User: The target is a PAS domain-containing protein from Kordiimonadales.

Target sequence: MPKNLTFRPLDTSSLSVPRRRLWDLWHKHDGAPDLLDILAADKAFAAKCMIFSFEEGNLSASFVGANIKEREATASGLPKDFIEVYVESHRDFIRQMFARMAATPCGSVGFVERRVVSGQTPVRSRYLCLPIVEADKPVTRFVSVDNGVTYAKAADIPAEKALPTGFTRLTDVSLVRVP

Starting binder sequence: GMTKEEVLKRIKELKKEIKEIEKEMAKVEKELIKPFDNGDKKGFPKVAKKYKKVKKRLKKKWKQLRELRRML

This is the structural model for those sequences.
Amino acid sequence: MPKNLTFRPLDTSSLSVPRRRLWDLWHKHDGAPDLLDILAADKAFAAKCMIFSFEEGNLSASFVGANIKEREATASGLPKDFIEVYVESHRDFIRQMFARMAATPCGSVGFVERRVVSGQTPVRSRYLCLPIVEADKPVTRFVSVDNGVTYAKAADIPAEKALPTGFTRLTDVSLVRVP
Amino acid sequence: GMTKEEVLKRIKELKKEIKEIEKEMAKVEKELIKPFDNGDKKGFPKVAKKYKKVKKRLKKKWKQLRELRRML
Repeated sequence: MPKNLTFRPLDTSSLSVPRRRLWDLWHKHDGAPDLLDILAADKAFAAKCMIFSFEEGNLSASFVGANIKEREATASGLPKDFIEVYVESHRDFIRQMFARMAATPCGSVGFVERRVVSGQTPVRSRYLCLPIVEADKPVTRFVSVDNGVTYAKAADIPAEKALPTGFTRLTDVSLVRVP
Repeated sequence: GMTKEEVLKRIKELKKEIKEIEKEMAKVEKELIKPFDNGDKKGFPKVAKKYKKVKKRLKKKWKQLRELRRML
């Protein structure tokens, strides 16, 4: 069962370059950056970004950066509902997290973990996700960035908590207040 | 001024207009990706200009919707 989501102060001085760039871009556009703002920034940054909608418990992407496409694509391509990339037991947590982020509104930070190759340690990346906030509109869209740095993690996860090959989970998630 | 019935009717029409512009916006967003990926220095600015025009129309419609809702 996922634990309660808690707010933690975001130490902007300790953010990785990609996450700091998203944070700065978000503020530059008063909480409402759009696809053009992401694409115009630079190609390497856009490759680490994603824009998606959370509606009716589903995640649909309007933009998936090239690095994320390489990581998340299957033989059948990218999923229509990105909830499907998460291991089944984690999906309710993901829905609850996005519901909280939309309602507050707020962002989140944590780690994206994905097992790419059976029998090997999952790859691990830090992320920042921020709500796209426009006046008098409900929050349904989000912009995220993975920092692009993959940390090897020891394959010491117990079998009952093992992350199946091809699946993703979020760990160490904290909510981030936005102005 | 408008009656409550006239305001409600216009809100319904405006929501439909907004949905159509949102469909156009999604189409133009997809149109941005290929010239961006290809580094098309002529094509990308053209689609970007189209994107900005559609976004401006959408913002205007949302402003109108906000004004009408305040009348209720």

Reply: Every structure and outcome here comes from computational prediction, not from an assay.

User: Characterise the effect of p.Phe36Trp on binding to the target.

Reply: Neutral: predicted binding is about the same, so the starting design remains the parent. Phe36, in the binder's first helix, rests against target Leu39, Lys43 and Ala46. Tryptophan keeps these contacts and adds a hydrogen bond to the backbone of Leu39. The site seems to have room for a larger ring, though the extra bond brings no clear benefit.

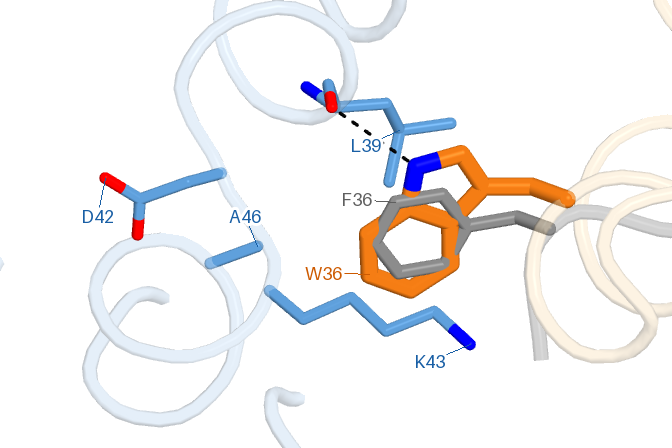
The p.Phe36Trp site with target Leu39, Asp42, Lys43 and Ala46, showing the old side chain in gray, the new one in orange and target residues in blue. These views use one predicted model apiece and draw its polar contacts as dashes; a bond that most other predictions lack is treated as absent in the text.

User: Does p.Leu32Tyr tend to improve or spoil binding?

Reply: It is predicted to spoil it badly, and the parent stays. Binder Leu32, also in the first helix, nestles against target Leu35 and Leu39. With tyrosine, the binder cannot be placed reliably on the target, so there are no new contacts to interpret. A bulky ring with a polar tip may fit poorly between these leucines.

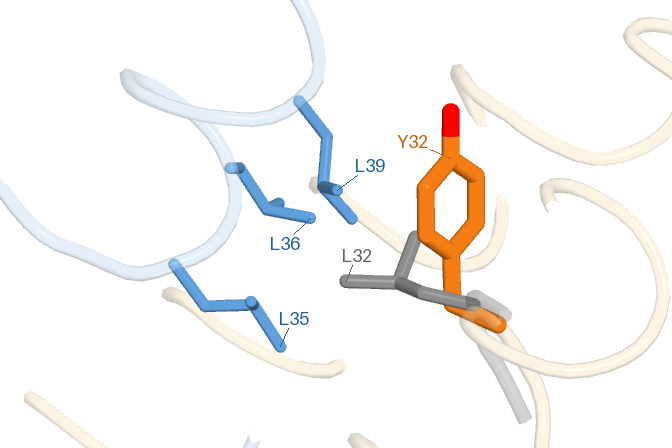
The p.Leu32Tyr substitution with target Leu35, Leu36 and Leu39.

User: How would p.Ala48Leu change the binder's engagement with the target?

Reply: It greatly weakens predicted engagement and is not kept. Ala48, in the binder's second helix, lies against target Leu36, and the leucine design yields no trustworthy model of the complex. Both side chains are hydrophobic, so size is the likely problem: alanine may let the helix approach closely where leucine would crowd it.

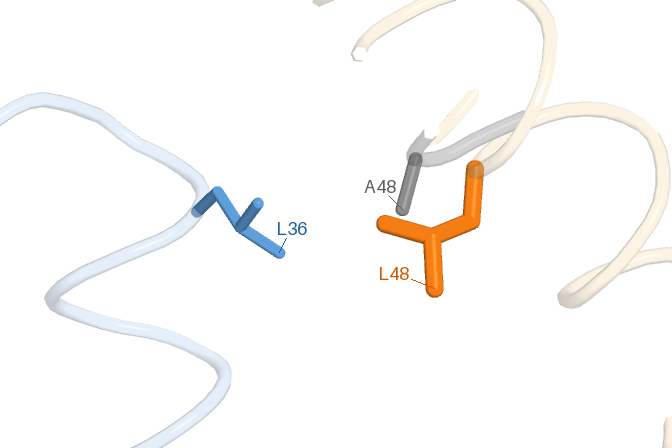
The p.Ala48Leu substitution with target Leu36.

User: Is the p.Glu29Met design better, worse or the same as the parent?

Reply: Far worse in the prediction, so the parent stands. Glu29, in the binder's first helix, touches target Leu35 and forms a salt bridge with Arg141 on a target strand. Methionine keeps the Leu35 contact but has no charge to offer the arginine, which suggests that the salt bridge matters.

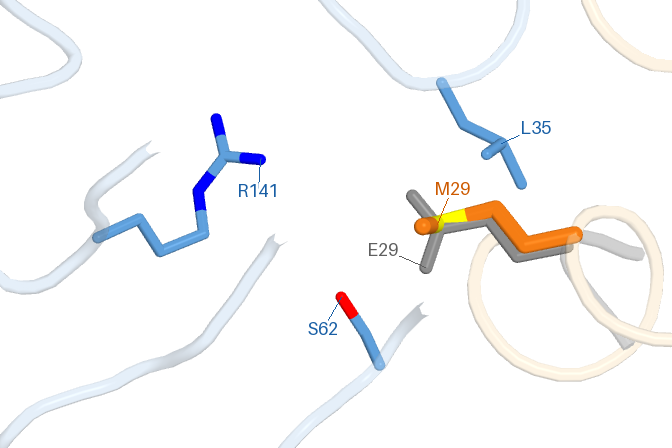
The p.Glu29Met substitution with target Leu35, Ser62 and Arg141.

User: Characterise the effect of p.Ile33Tyr.

Reply: Unfavourable: predicted binding suffers heavily, and the substitution is dropped. Ile33, in the binder's first helix, meets Phe63 on a target strand. Tyrosine still meets Phe63 and also reaches target Lys69, forming a hydrogen bond, while binder Trp62 gains a contact with target Asp136. These additions do not explain the decline, although the ring could be too bulky here.

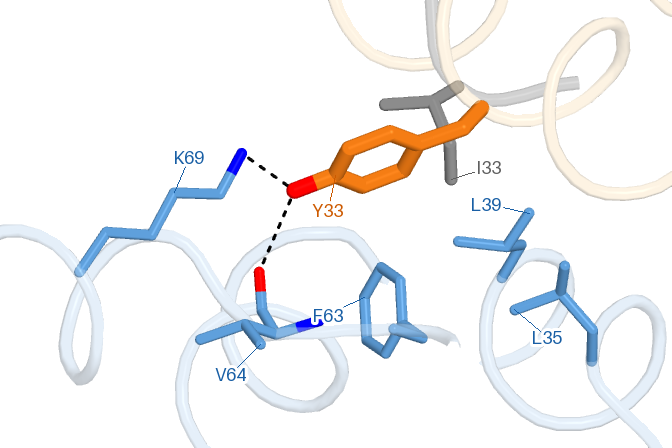
The p.Ile33Tyr substitution with target Leu35, Leu39, Phe63, Val64 and Lys69.

User: Does p.Tyr51Phe tend to improve or spoil binding?

Reply: It is predicted to improve it, and this design becomes the parent. In the binder's second helix, both Tyr51 and Phe51 lie against target Asp34 and Leu36, so the contacts alone give no reason for the gain. The tyrosine hydroxyl has no apparent hydrogen-bond partner on the target, and removing it may give a more hydrophobic fit beside Leu36.

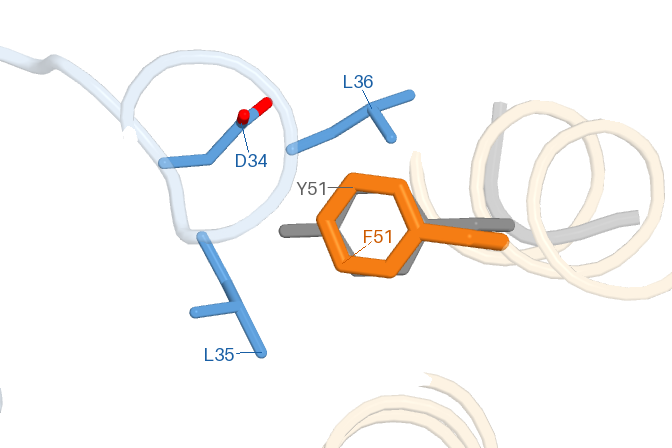
The p.Tyr51Phe substitution with target Asp34, Leu35 and Leu36.

User: How would p.Glu29Pro change engagement?

Reply: It sharply weakens modelled engagement, so the Phe51 parent stays. Proline still touches target Leu35, but the salt bridge to target Arg141 disappears and the binder settles in a different position. Binder Leu32 loses target Leu35, and binder Phe44 and Ala48 lose target Leu36. New contacts, from binder Val28 to target Leu35 and a salt bridge from binder Lys55 to target Asp37, do not compensate. As with methionine, the missing charge is a likely cause, and proline may also distort the helix.

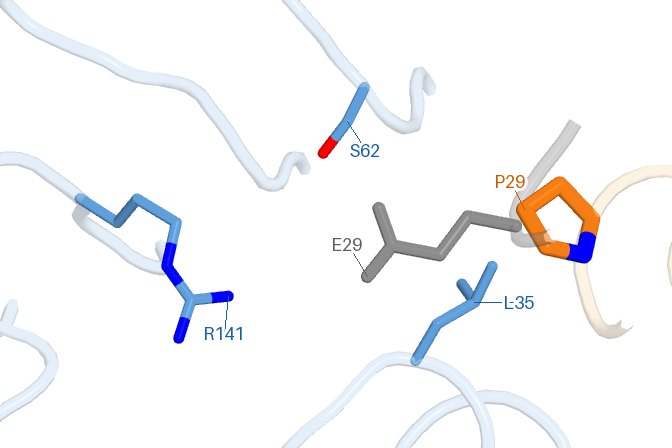
The p.Glu29Pro substitution with target Leu35, Ser62 and Arg141.

User: Is the p.Lys59Gln design better, worse or the same?

Reply: About the same by prediction, and the parent is retained. Position 59 is in the binder's second helix, where neither lysine nor glutamine makes a consistent contact with the target. That is probably why removing the charge matters little.

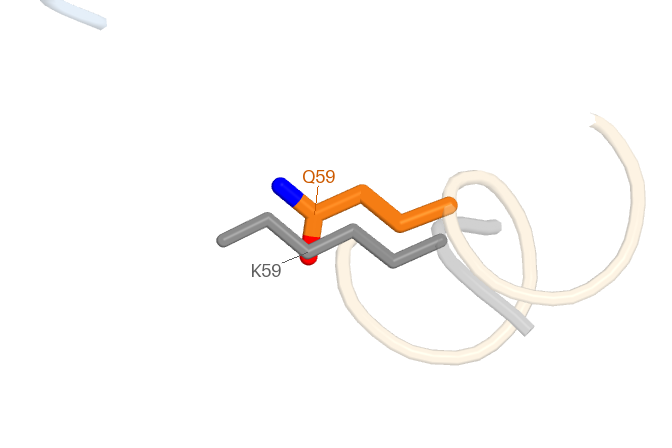
The p.Lys59Gln substitution, with no target residue near enough to draw.

User: Characterise the effect of p.Phe36Ile.

Reply: Unfavourable: predicted binding falls a long way, so phenylalanine stays. Isoleucine retains target Leu39 but no longer reaches target Lys43 or Ala46, and binder Asp37 loses its backbone hydrogen bond to Lys43. Binder Leu32 picks up target Leu36 and binder Ile33 picks up target Leu35, without making up the loss. Since tryptophan is tolerated, this position seems to need the reach and broad face of an aromatic ring.

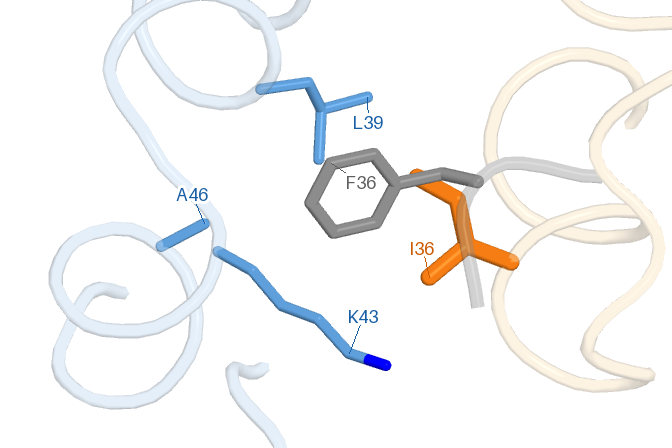
The p.Phe36Ile substitution with target Leu39, Lys43 and Ala46.

User: Does p.Lys55His tend to improve or spoil binding?

Reply: It is expected to spoil it and is not carried forward. Lys55, in the binder's second helix, lies along Asp34 in a target loop and forms a salt bridge with it. Histidine keeps the contact but makes a hydrogen bond in place of the bridge. Being shorter and mostly uncharged at neutral pH, it is probably a poorer partner for the aspartate.

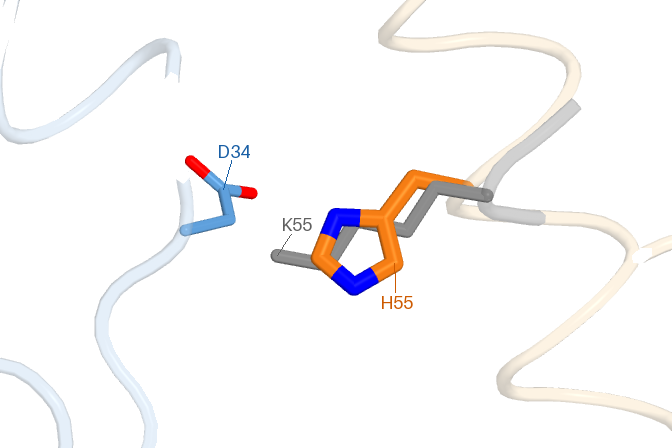
The p.Lys55His substitution with target Asp34.

User: How would p.Asp37Glu change engagement?

Reply: It leaves predicted engagement essentially unchanged, and the parent keeps aspartate. Asp37, in the binder's first helix, makes a backbone hydrogen bond to target Lys43. The longer glutamate preserves that bond and adds a salt bridge with target Lys69. The new pair may be exposed to water, where such attractions often contribute little.

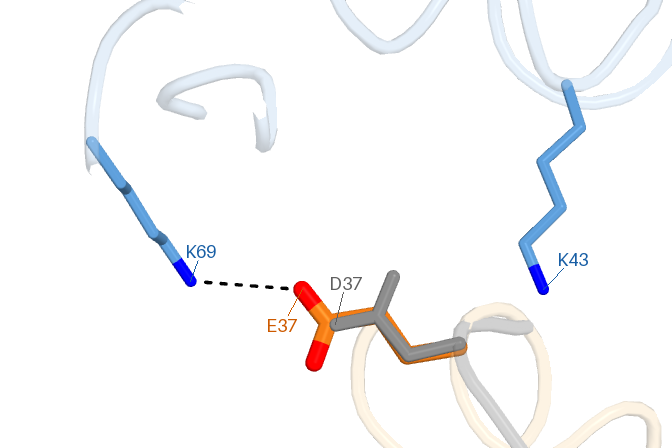
The p.Asp37Glu substitution with target Lys43 and Lys69.

User: Is the p.Lys15Glu design better, worse or the same?

Reply: Much the same in the model, so it is not adopted. Lys15 sits in the binder's first helix without any lasting target contact, and glutamate gains none. Even a charge reversal appears harmless here.

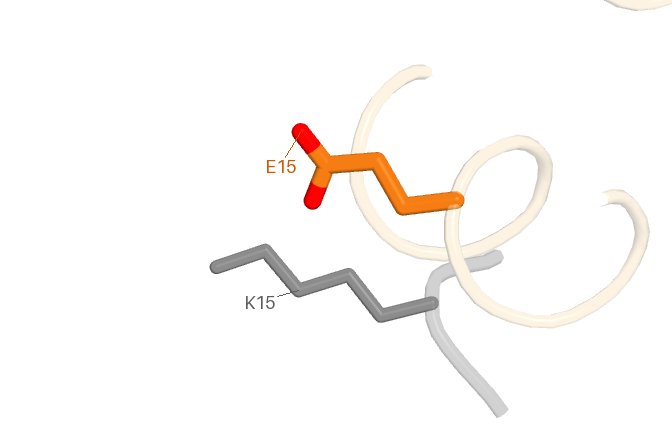
The p.Lys15Glu substitution, with no target residue within drawing range.

User: Characterise the effect of p.Arg66Gly.

Reply: Favourable: predicted binding improves, and this design, which also carries Phe51, becomes the parent. Arg66, in the binder's second helix, rests against Asp136 in a target loop and forms a salt bridge with it. Glycine only grazes Asp136, while binder Trp62 gains a contact with target Pro138. Removing the long side chain may let the loop settle against the tryptophan, outweighing the lost bridge.

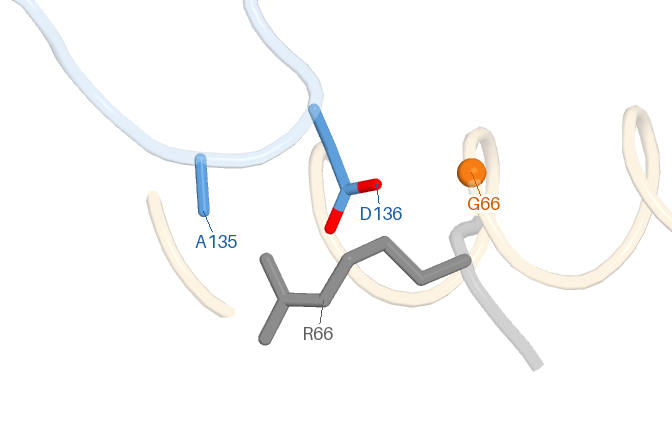
The p.Arg66Gly substitution with target Ala135 and Asp136.

User: Does p.Leu32Arg tend to improve or spoil binding?

Reply: It is predicted to spoil it severely, so the parent with Phe51 and Gly66 stays. Where leucine meets target Leu35 and Leu39, arginine holds no stable contact. Binder Phe36 also loses target Ala46, and binder Asp37 loses its backbone bond to target Lys43 while gaining a salt bridge with target Lys69. Together with the tyrosine result, this suggests that the site disfavours larger, more polar side chains.

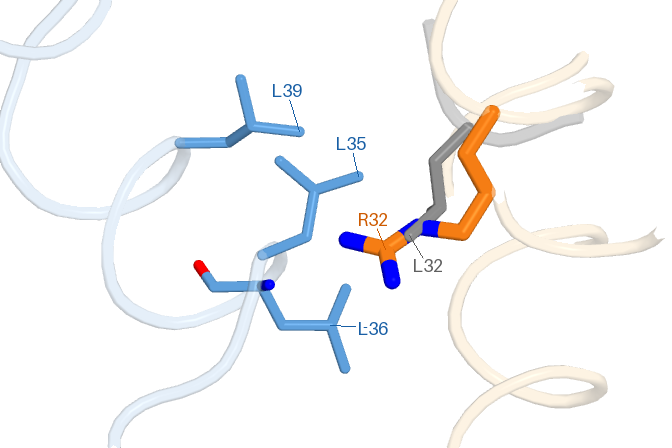
The p.Leu32Arg substitution with target Leu35, Leu36 and Leu39.

User: How would p.Lys16Ala change engagement?

Reply: It leaves computed engagement about where it is, and the parent is kept. Neither Lys16 nor its replacement, in the binder's first helix, has a regular partner on the target, so trimming the side chain appears to cost nothing at the interface.

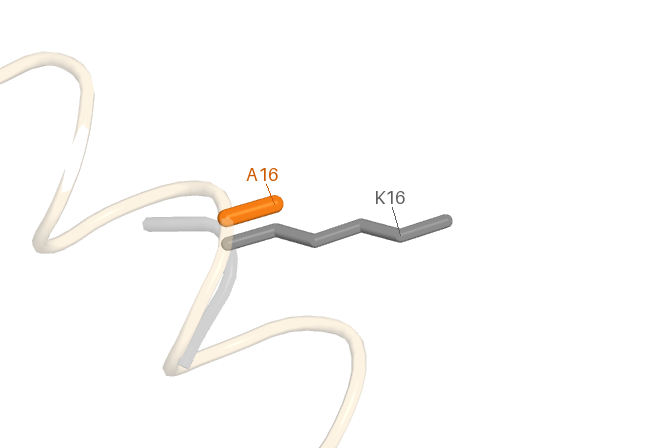
The p.Lys16Ala substitution, with no target residue close enough to show.

User: Which design is best overall?

Reply: It is p.Tyr51Phe/p.Arg66Gly, which is predicted to bind far better than the starting design, with a confidently modelled interface. In this complex, target Asp136 forms a salt bridge with binder Arg70 in place of Arg66.

Its sequence is: GMTKEEVLKRIKELKKEIKEIEKEMAKVEKELIKPFDNGDKKGFPKVAKKFKKVKKRLKKKWKQLGELRRML

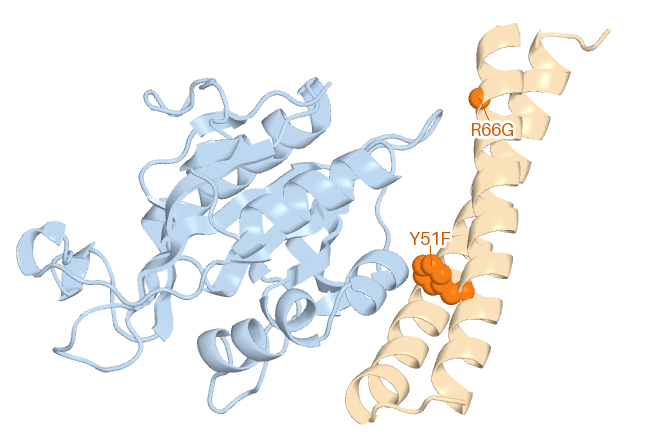
The whole final complex, with the target in pale blue, the binder in pale orange and the substitutions p.Tyr51Phe/p.Arg66Gly marked as orange spheres.

User: What does this target want from a binder?

Reply: The predictions favour a close hydrophobic fit around the target's helical Leu35, Leu36 and Leu39, and the neighbouring Phe63. On the binder, that means leucine at 32, isoleucine at 33, an aromatic ring at 36, a small alanine at 48 and phenylalanine over tyrosine at 51. Binder Phe44 and Lys52 also contact this patch, though neither is varied here.

Around that core, they favour binder Glu29 paired with target Arg141, binder Lys55 paired with target Asp34, and the backbone bond from binder position 37 to target Lys43. Near the target loop from Asp136 to Pro138, they prefer glycine to arginine at binder position 66, with binder Trp62 and Arg70 making the contacts. Binder positions 15, 16 and 59 tolerate the substitutions tried.

The predictions argue against bulkier residues at binder positions 32, 33 and 48, isoleucine at 36, and loss of the charge at 29 or 55. An added hydrogen bond or salt bridge does not by itself mean better predicted binding.